Q: The target is a DNA-binding domain-containing protein from Neisseriaceae, with this sequence: MSATTPLPALIAEAYRLFAPCRATFPLAVCNCACCSPQDFQRELLRFPLRQIPADYLYAYLSSVPSDDQAATARDMKHFLPRILEAVTRGEDIRSLDEMRLDKLCCGLPEVWASDELDFLHRFARAWFASLLNGQNAALPAIQSADPHTTLLTFHYAGLDCTAELLAVWTQHADHPAALAAFVALWTAMPVGSSQWRERFYLPAEHHIRPERFTQPLLQWFDDPATRATFQAALETALLEDRAPADEIPLWENCYDWLGMMLKPA

The starting minibinder is: MTLLENLEGILRYMASLKEDLDILIIILPLAGNDGRFVRDTIDDYNKVLRRYRKAEASEIEAKEEIKKARAKGEKV

Here is the predicted structure of the unmutated complex.
Amino acid sequence: MSATTPLPALIAEAYRLFAPCRATFPLAVCNCACCSPQDFQRELLRFPLRQIPADYLYAYLSSVPSDDQAATARDMKHFLPRILEAVTRGEDIRSLDEMRLDKLCCGLPEVWASDELDFLHRFARAWFASLLNGQNAALPAIQSADPHTTLLTFHYAGLDCTAELLAVWTQHADHPAALAAFVALWTAMPVGSSQWRERFYLPAEHHIRPERFTQPLLQWFDDPATRATFQAALETALLEDRAPADEIPLWENCYDWLGMMLKPA
Amino acid sequence: MTLLENLEGILRYMASLKEDLDILIIILPLAGNDGRFVRDTIDDYNKVLRRYRKAEASEIEAKEEIKKARAKGEKV
């Protein structure tokens, strides 16, 4: 059993922890007509933090950051509690979900204190676990149960948590949502190809620190302990009629594939 | 912010959207038979493409503002 802090309590903690972090005009983002023009920035900053509408977050998060990454990240810390709240509510705040937190630049030690990073690790684990537990069923379909996008969201934020989140996934293998997500990942990889490992689907020029994302993901997926865990969970789910009816053949194929990979040569 | 700086910002925004479209194009063939993943990827592509087309209109407008300012002898 994994004990996690409830998401509403984590959001309340975020508002307390980041309360001293203040953004002031001008914001460290592009102020062009397509990004955050000066009038927009003034309007954004006039909202009480808890009341910023999703479309204002969308415009801000979609804006090109300034060349001064630390200034952008410091501004982002001010908005972060409201952004995390929007994430947990499934609000539409960015075109690509995996890019919602990219302005955080968590790798900048001059910006991020250890207690702030510890909080982000706790939030990432709790949010990821909630997706794997199916506790987000009320979210819009585009936000539900896509673990790969969630892993990328924190990776592009600069948070070194991929292996940590993959461990959470294994710990939740008995949950139907976590199994469905594993089968979805399995289908997204070109299984049966000796080259699927090299085609993990981030282009090389877009990879940020691939040793922190692609390598841990492939190592986890290739680990016999991972495969045995998910094979056993799939067997139980199939025997107990827990697979979605329209996905039973897919789950059976994944189960069979895992069995083949675990067989001695 | 000058008119040229505004145009430069718009072009950088369009470049960032083009990168997003390039990522989505690479991802889509890897979606395999997962209908939900395919649908979500197509939806994201269309959202980004719509934003890109809107930014193209802003680019045209920004270029016209520069043209008008130069015709008046104003600094851009």

A: All structures and outcomes here are computed predictions, so real binding may differ.

Q: In the first trial, does R51H push the binder's affinity up or down?

A: Up, by prediction. His51, in the binder's second helix, hydrogen-bonds to and rests against target Tyr58, just as arginine does. The pose shifts, bringing binder Leu30 against target Phe200 and binder Lys47 against target Tyr58. The shorter side chain may let the binder settle better. This variant becomes the template, the design that further mutations build on.

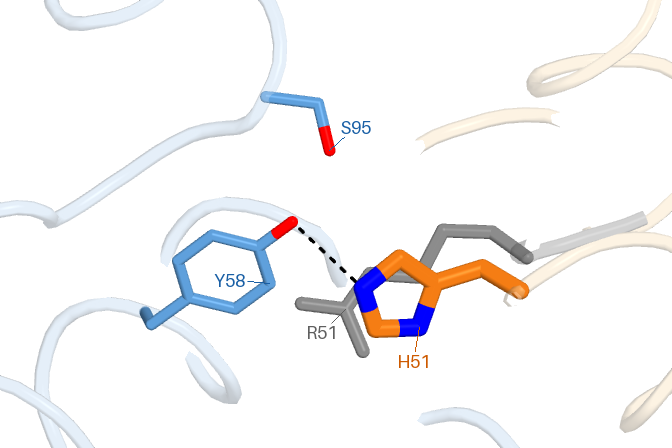
R51H beside target Tyr58 and Ser95, with the old side chain gray, the new one orange and target residues blue. Here and below, any dashes link polar atoms that lie close in one sampled model; the text goes by what most predictions agree on, which may be fewer bonds.

Q: Does D44L improve affinity for the target?

A: No, predicted affinity drops sharply. Binder Asp44, in the second helix, only grazes target Ser95, yet with leucine the binder cannot be placed reliably. This spot may need a polar side chain, though so faint a contact does not explain the loss.

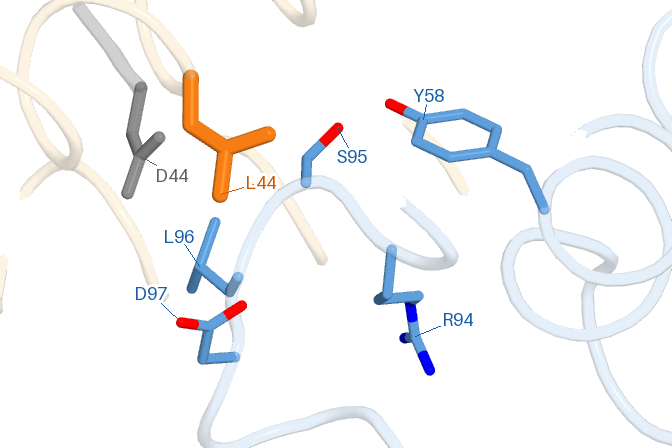
D44L overlaid on the template pose, near target Arg94, Ser95 and Leu96.

Q: Is the interaction likely to be reinforced by N33E?

A: No, it is predicted to be badly undermined. Asn33, in the loop between the binder's helices, just brushes target Leu250, and glutamate leaves the binding pose uncertain. The added charge or length may suit this loop poorly.

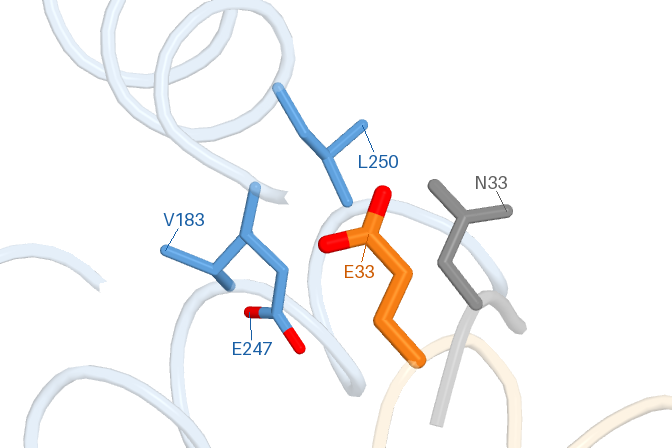
N33E overlaid on the template pose, near target Val183, Glu247 and Leu250.

Q: Should I expect D20W with S58F to leave binding intact, or change it?

A: Expect a change, much for the worse. In the template, Asp20 in the first helix lies against target Leu96, and Ser58 in the second skims target Cys34. With both aromatic replacements, no dependable pose emerges. Crowding is plausible, but the trial cannot assign it to either mutation.

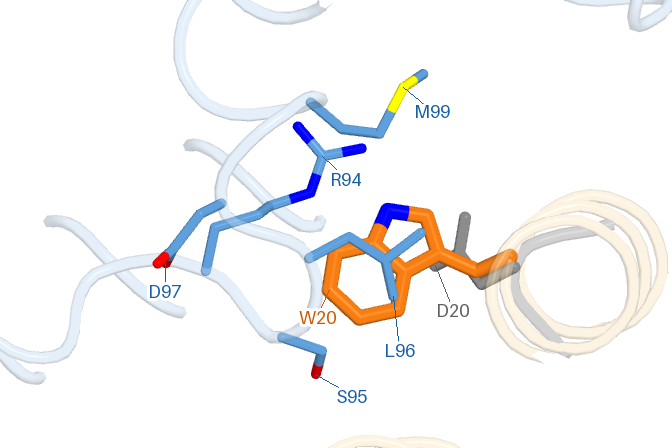
D20W overlaid on the template pose, near target Arg94, Leu96 and Asp97.

Q: Does N33W sacrifice binding strength?

A: Yes, a great deal of predicted strength is lost. Binder Asn33's light touch on target Leu250 again gives way to an uncertain pose. Since both an acid and an aromatic fare badly, the loop may depend on asparagine's small size or backbone preferences.

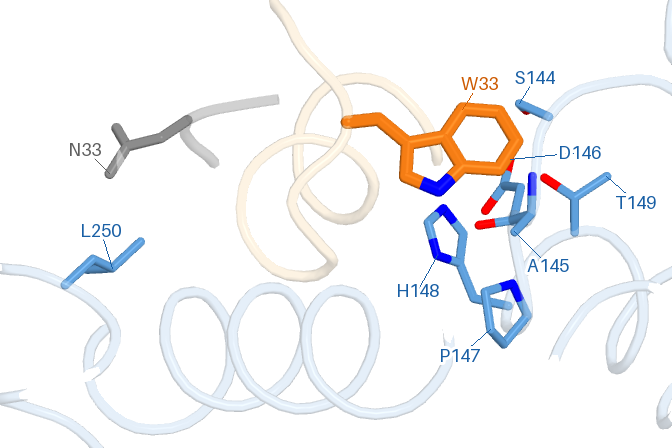
N33W overlaid on the template pose, near target Asp146, Pro147 and Leu250.

Q: Is the effect of D40K on affinity positive, negative, or null?

A: Positive, as modelled. Binder Asp40, in the second helix, has no stable partner, whereas Lys40 forms a salt bridge with target Asp97 and leans on target Ile142. Lysine offers both reach and a complementary charge, which probably accounts for the gain. D40K joins the template.

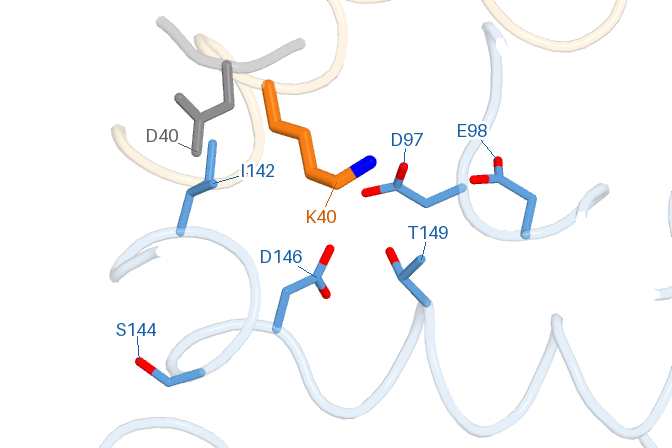
D40K with target Asp97, Glu98 and Ile142.

Q: Do N6L and D34W together push affinity up or down?

A: Far down, the prediction says. Binder Asn6, in the first helix, hydrogen-bonds to the backbone of target Ala33, while binder Asp34, in the loop, grazes target Ala184 and Thr187. The variant has no trustworthy placement. Leucine's side chain cannot make that hydrogen bond, and tryptophan adds bulk to the loop, so either could be responsible.

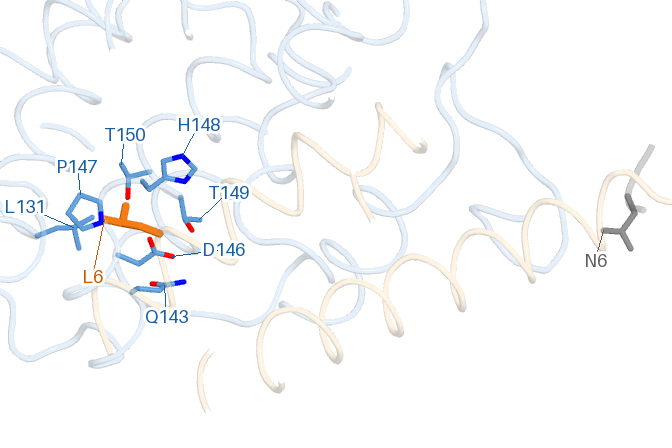
N6L overlaid on the template pose, with target Gln143, Asp146 and His148 among the residues drawn.

Q: Can you tell me whether K47N improves affinity?

A: No, computed affinity drops. Binder Lys47, in the second helix, forms a salt bridge with target Asp92 and lies along target Tyr58 and Ser95. Asparagine offers only a hydrogen bond to Tyr58. Binder Glu19 gains contact with target Glu205, but that apparently cannot replace the charge pair and packing. The template keeps Lys47.

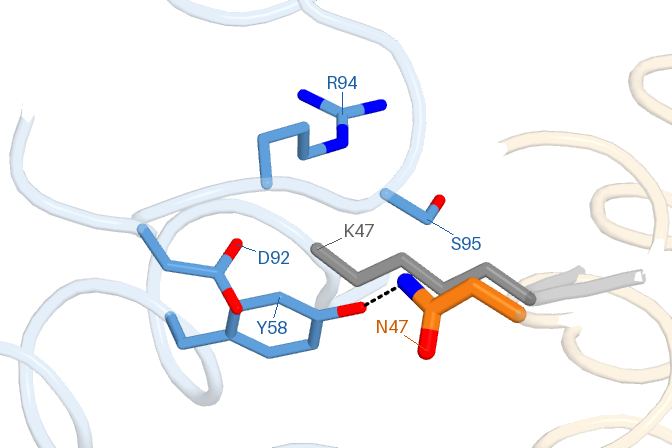
K47N with target Tyr58, Asp92 and Ser95.

Q: Is I10V likely to reinforce the interaction?

A: No, the prediction has it undermined. Binder Ile10, in the first helix, sits against target Cys32 and Cys34. Valine, one carbon smaller, reaches only Cys34. Although binder Arg12 picks up target Val64, covering this cysteine-rich loop less fully seems to matter more.

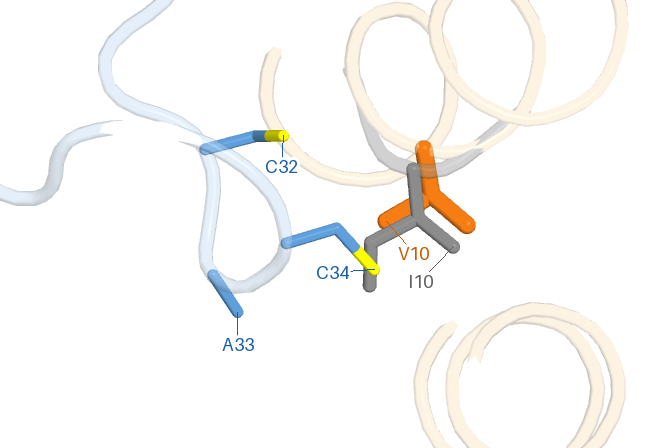
I10V with target Cys32, Ala33 and Cys34.

Q: Should I expect G9L to change binding, or leave it intact?

A: Expect a large change for the worse. Binder Gly9, in the first helix, lightly touches target Cys30 and Cys32, and with leucine the pose becomes unreliable. Glycine's lack of a side chain probably lets the helix approach a loop that leucine would run into.

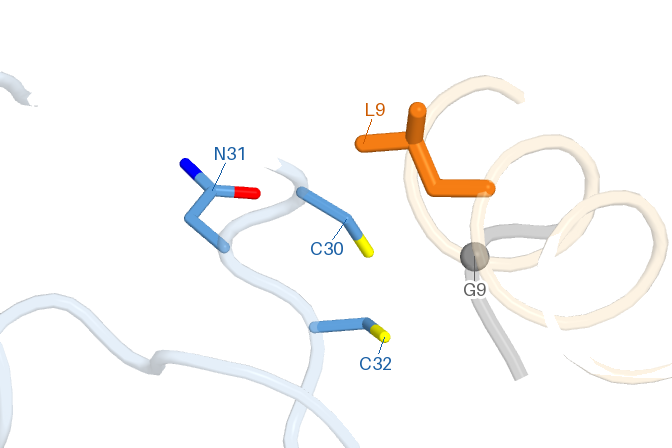
G9L with target Cys30, Asn31 and Cys32.

Q: Does F37L sacrifice binding strength?

A: No, predicted strength is about preserved. At this position in the binder's second helix, phenylalanine and leucine both just skim target Asp146, suggesting that the ring contributes little. Binder Asp20 gains a salt bridge with target Arg94, without clear benefit. The template keeps Phe37.

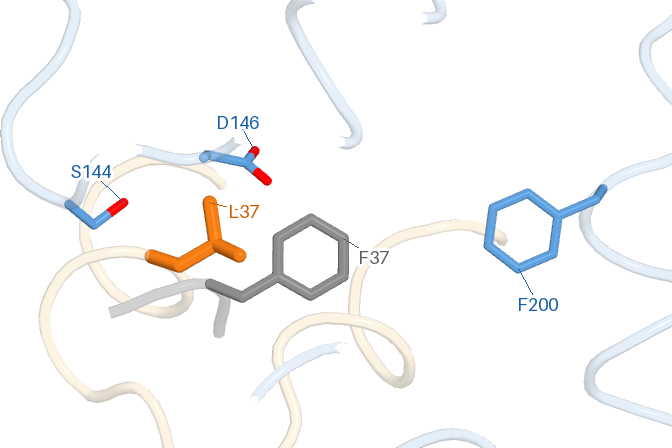
F37L with target Ser144, Asp146 and Phe200.

Q: Is the effect of K40L positive, negative, or null?

A: Strongly negative for predicted affinity. Binder Lys40 pairs with target Asp97 and touches target Ile142, while the leucine variant finds no convincing pose. Losing the salt bridge cannot be the whole reason, since designs with Asp40 hold a pose without it. A hydrophobic group beside the target's acids may carry its own cost.

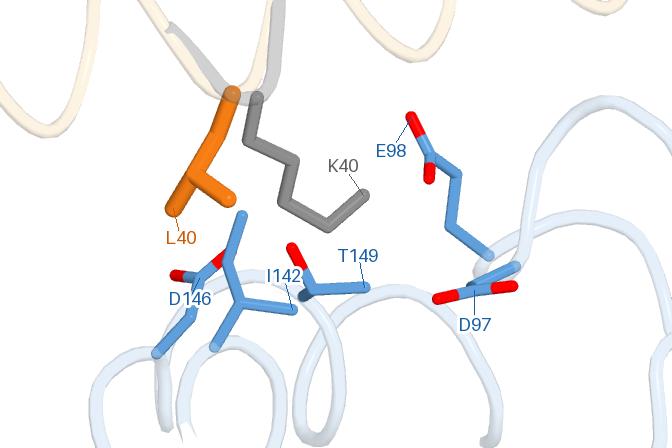
K40L overlaid on the template pose, near target Asp97, Glu98 and Ile142.

Q: Which way does I27K push affinity?

A: Up, according to the prediction. Binder Ile27, in the first helix, makes no lasting contact. Lys27 forms a salt bridge with target Glu98 and rests on target Tyr201. Elsewhere, binder Arg12 gains contact with target Val64, while binder Tyr13, Lys40 and Lys47 lose their packing against target Val64, Ile142 and Ser95, respectively. The new contacts seem to outweigh those losses, and I27K enters the template.

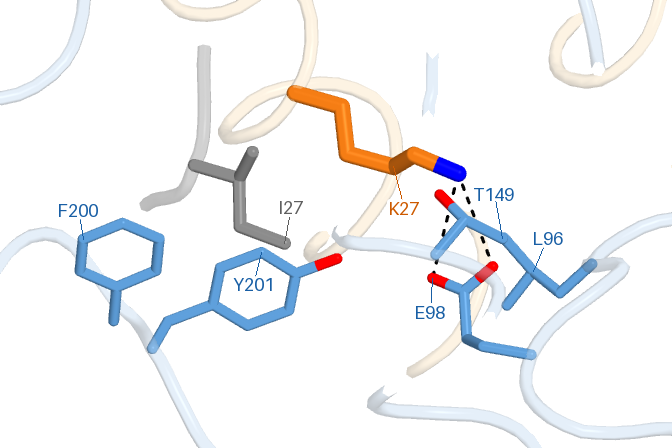
I27K with target Leu96, Glu98 and Tyr201.

Q: Does L30I improve affinity?

A: No, modelled affinity is about steady. Binder Leu30, in the first helix, touches target Tyr201. Isoleucine meets target Arg199 instead, and binder Lys40 regains target Ile142. It looks like an even trade, and Leu30 stays.

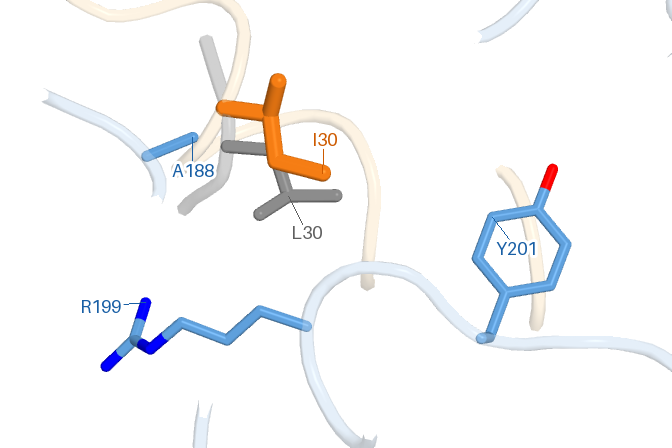
L30I with target Ala188, Arg199 and Tyr201.

Q: Is the interaction likely to be reinforced by R36F?

A: No, it is predicted to stay much as it is. Binder Arg36, in the second helix, only brushes target Ala141. Phenylalanine settles against target Ser144, but a small polar residue probably offers a ring little reward. The template is unchanged.

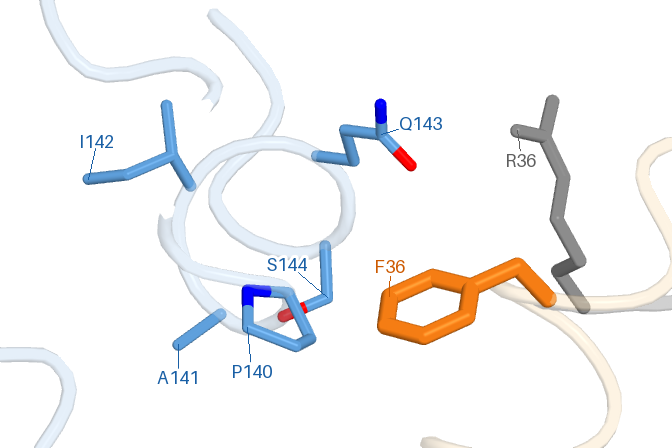
R36F with target Ala141, Gln143 and Ser144.

Q: Should I expect R36I to leave binding intact, or change it?

A: Expect it essentially intact. Isoleucine gives up binder Arg36's faint contact with target Ala141 and finds no regular partner. Charged, aromatic and branched side chains fare alike, so this position seems to contribute little in this template. Arg36 remains.

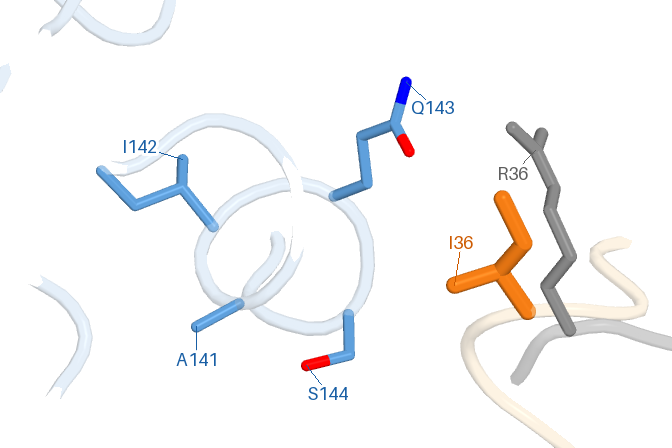
R36I with target Ala141, Ile142 and Gln143.

Q: Do F37K and D43K together sacrifice binding strength?

A: No, predicted strength improves. Both lie in the binder's second helix. Phe37 rests against target Asp146 in this template, and Lys37 keeps that contact while adding a salt bridge. Binder position 43 has no steady contact as either aspartate or lysine. The bridge may help, as may a more positive charge near an acidic surface, but the trial does not separate the mutations. Both are carried forward.

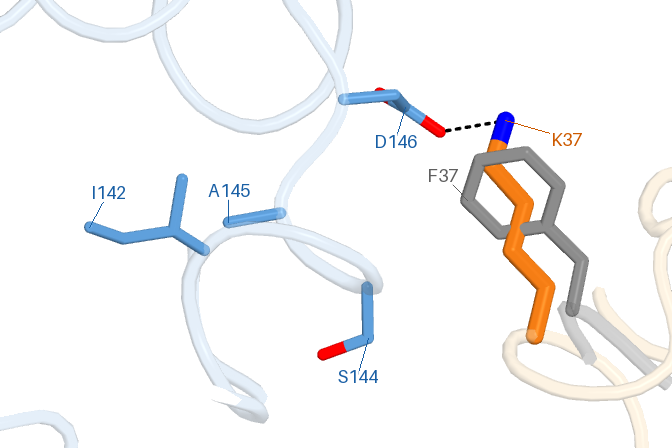
F37K with target Ile142, Ser144 and Asp146.

Q: Which design comes out best overall?

A: The one combining I27K, F37K, D40K, D43K and R51H. It is predicted to bind far better than the start, with a confidently modelled interface. Its sequence is: MTLLENLEGILRYMASLKEDLDILIIKLPLAGNDGRKVRKTIKDYNKVLRHYRKAEASEIEAKEEIKKARAKGEKV

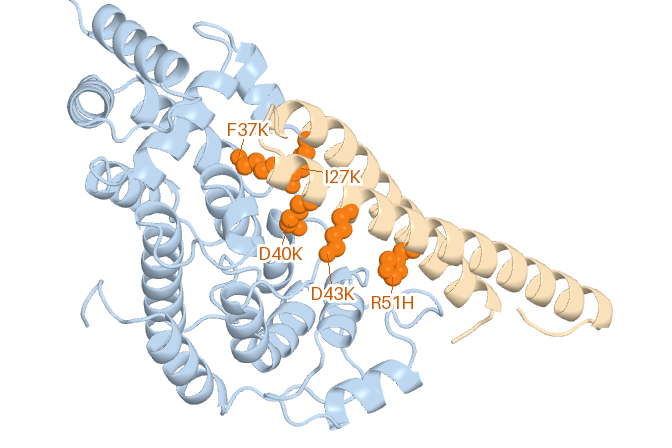
The final complex, with the target pale blue, the binder pale orange and side chains that differ from the start as orange spheres.

Q: What does this target want from a binder?

A: The predictions favor long, positive side chains facing its acids. Binder Lys27, Lys37, Lys40 and Lys47 pair with target Glu98, Asp146, Asp97 and Asp92, respectively, although the gain with Lys37 appears only alongside Lys43. Binder Lys47 and His51 also lie against target Tyr58, and histidine is preferred to arginine at position 51.

They also favor a close fit at the target's cysteine-rich loop, with glycine at binder position 9 and isoleucine over valine at 10. In the best design, binder Met1 and Tyr13 touch that loop too, and binder Asn6 hydrogen-bonds to its backbone. Binder Asp20, Ile23 and Leu24 gather around target Leu96, though no trial isolates their contributions.

Binder positions 30 and 36 tolerate the replacements tried. The predictions argue against leucine at binder positions 9, 40 or 44, against shortening Lys47 to asparagine, and against glutamate or tryptophan in place of Asn33. D20W with S58F, and N6L with D34W, are disfavored as pairs.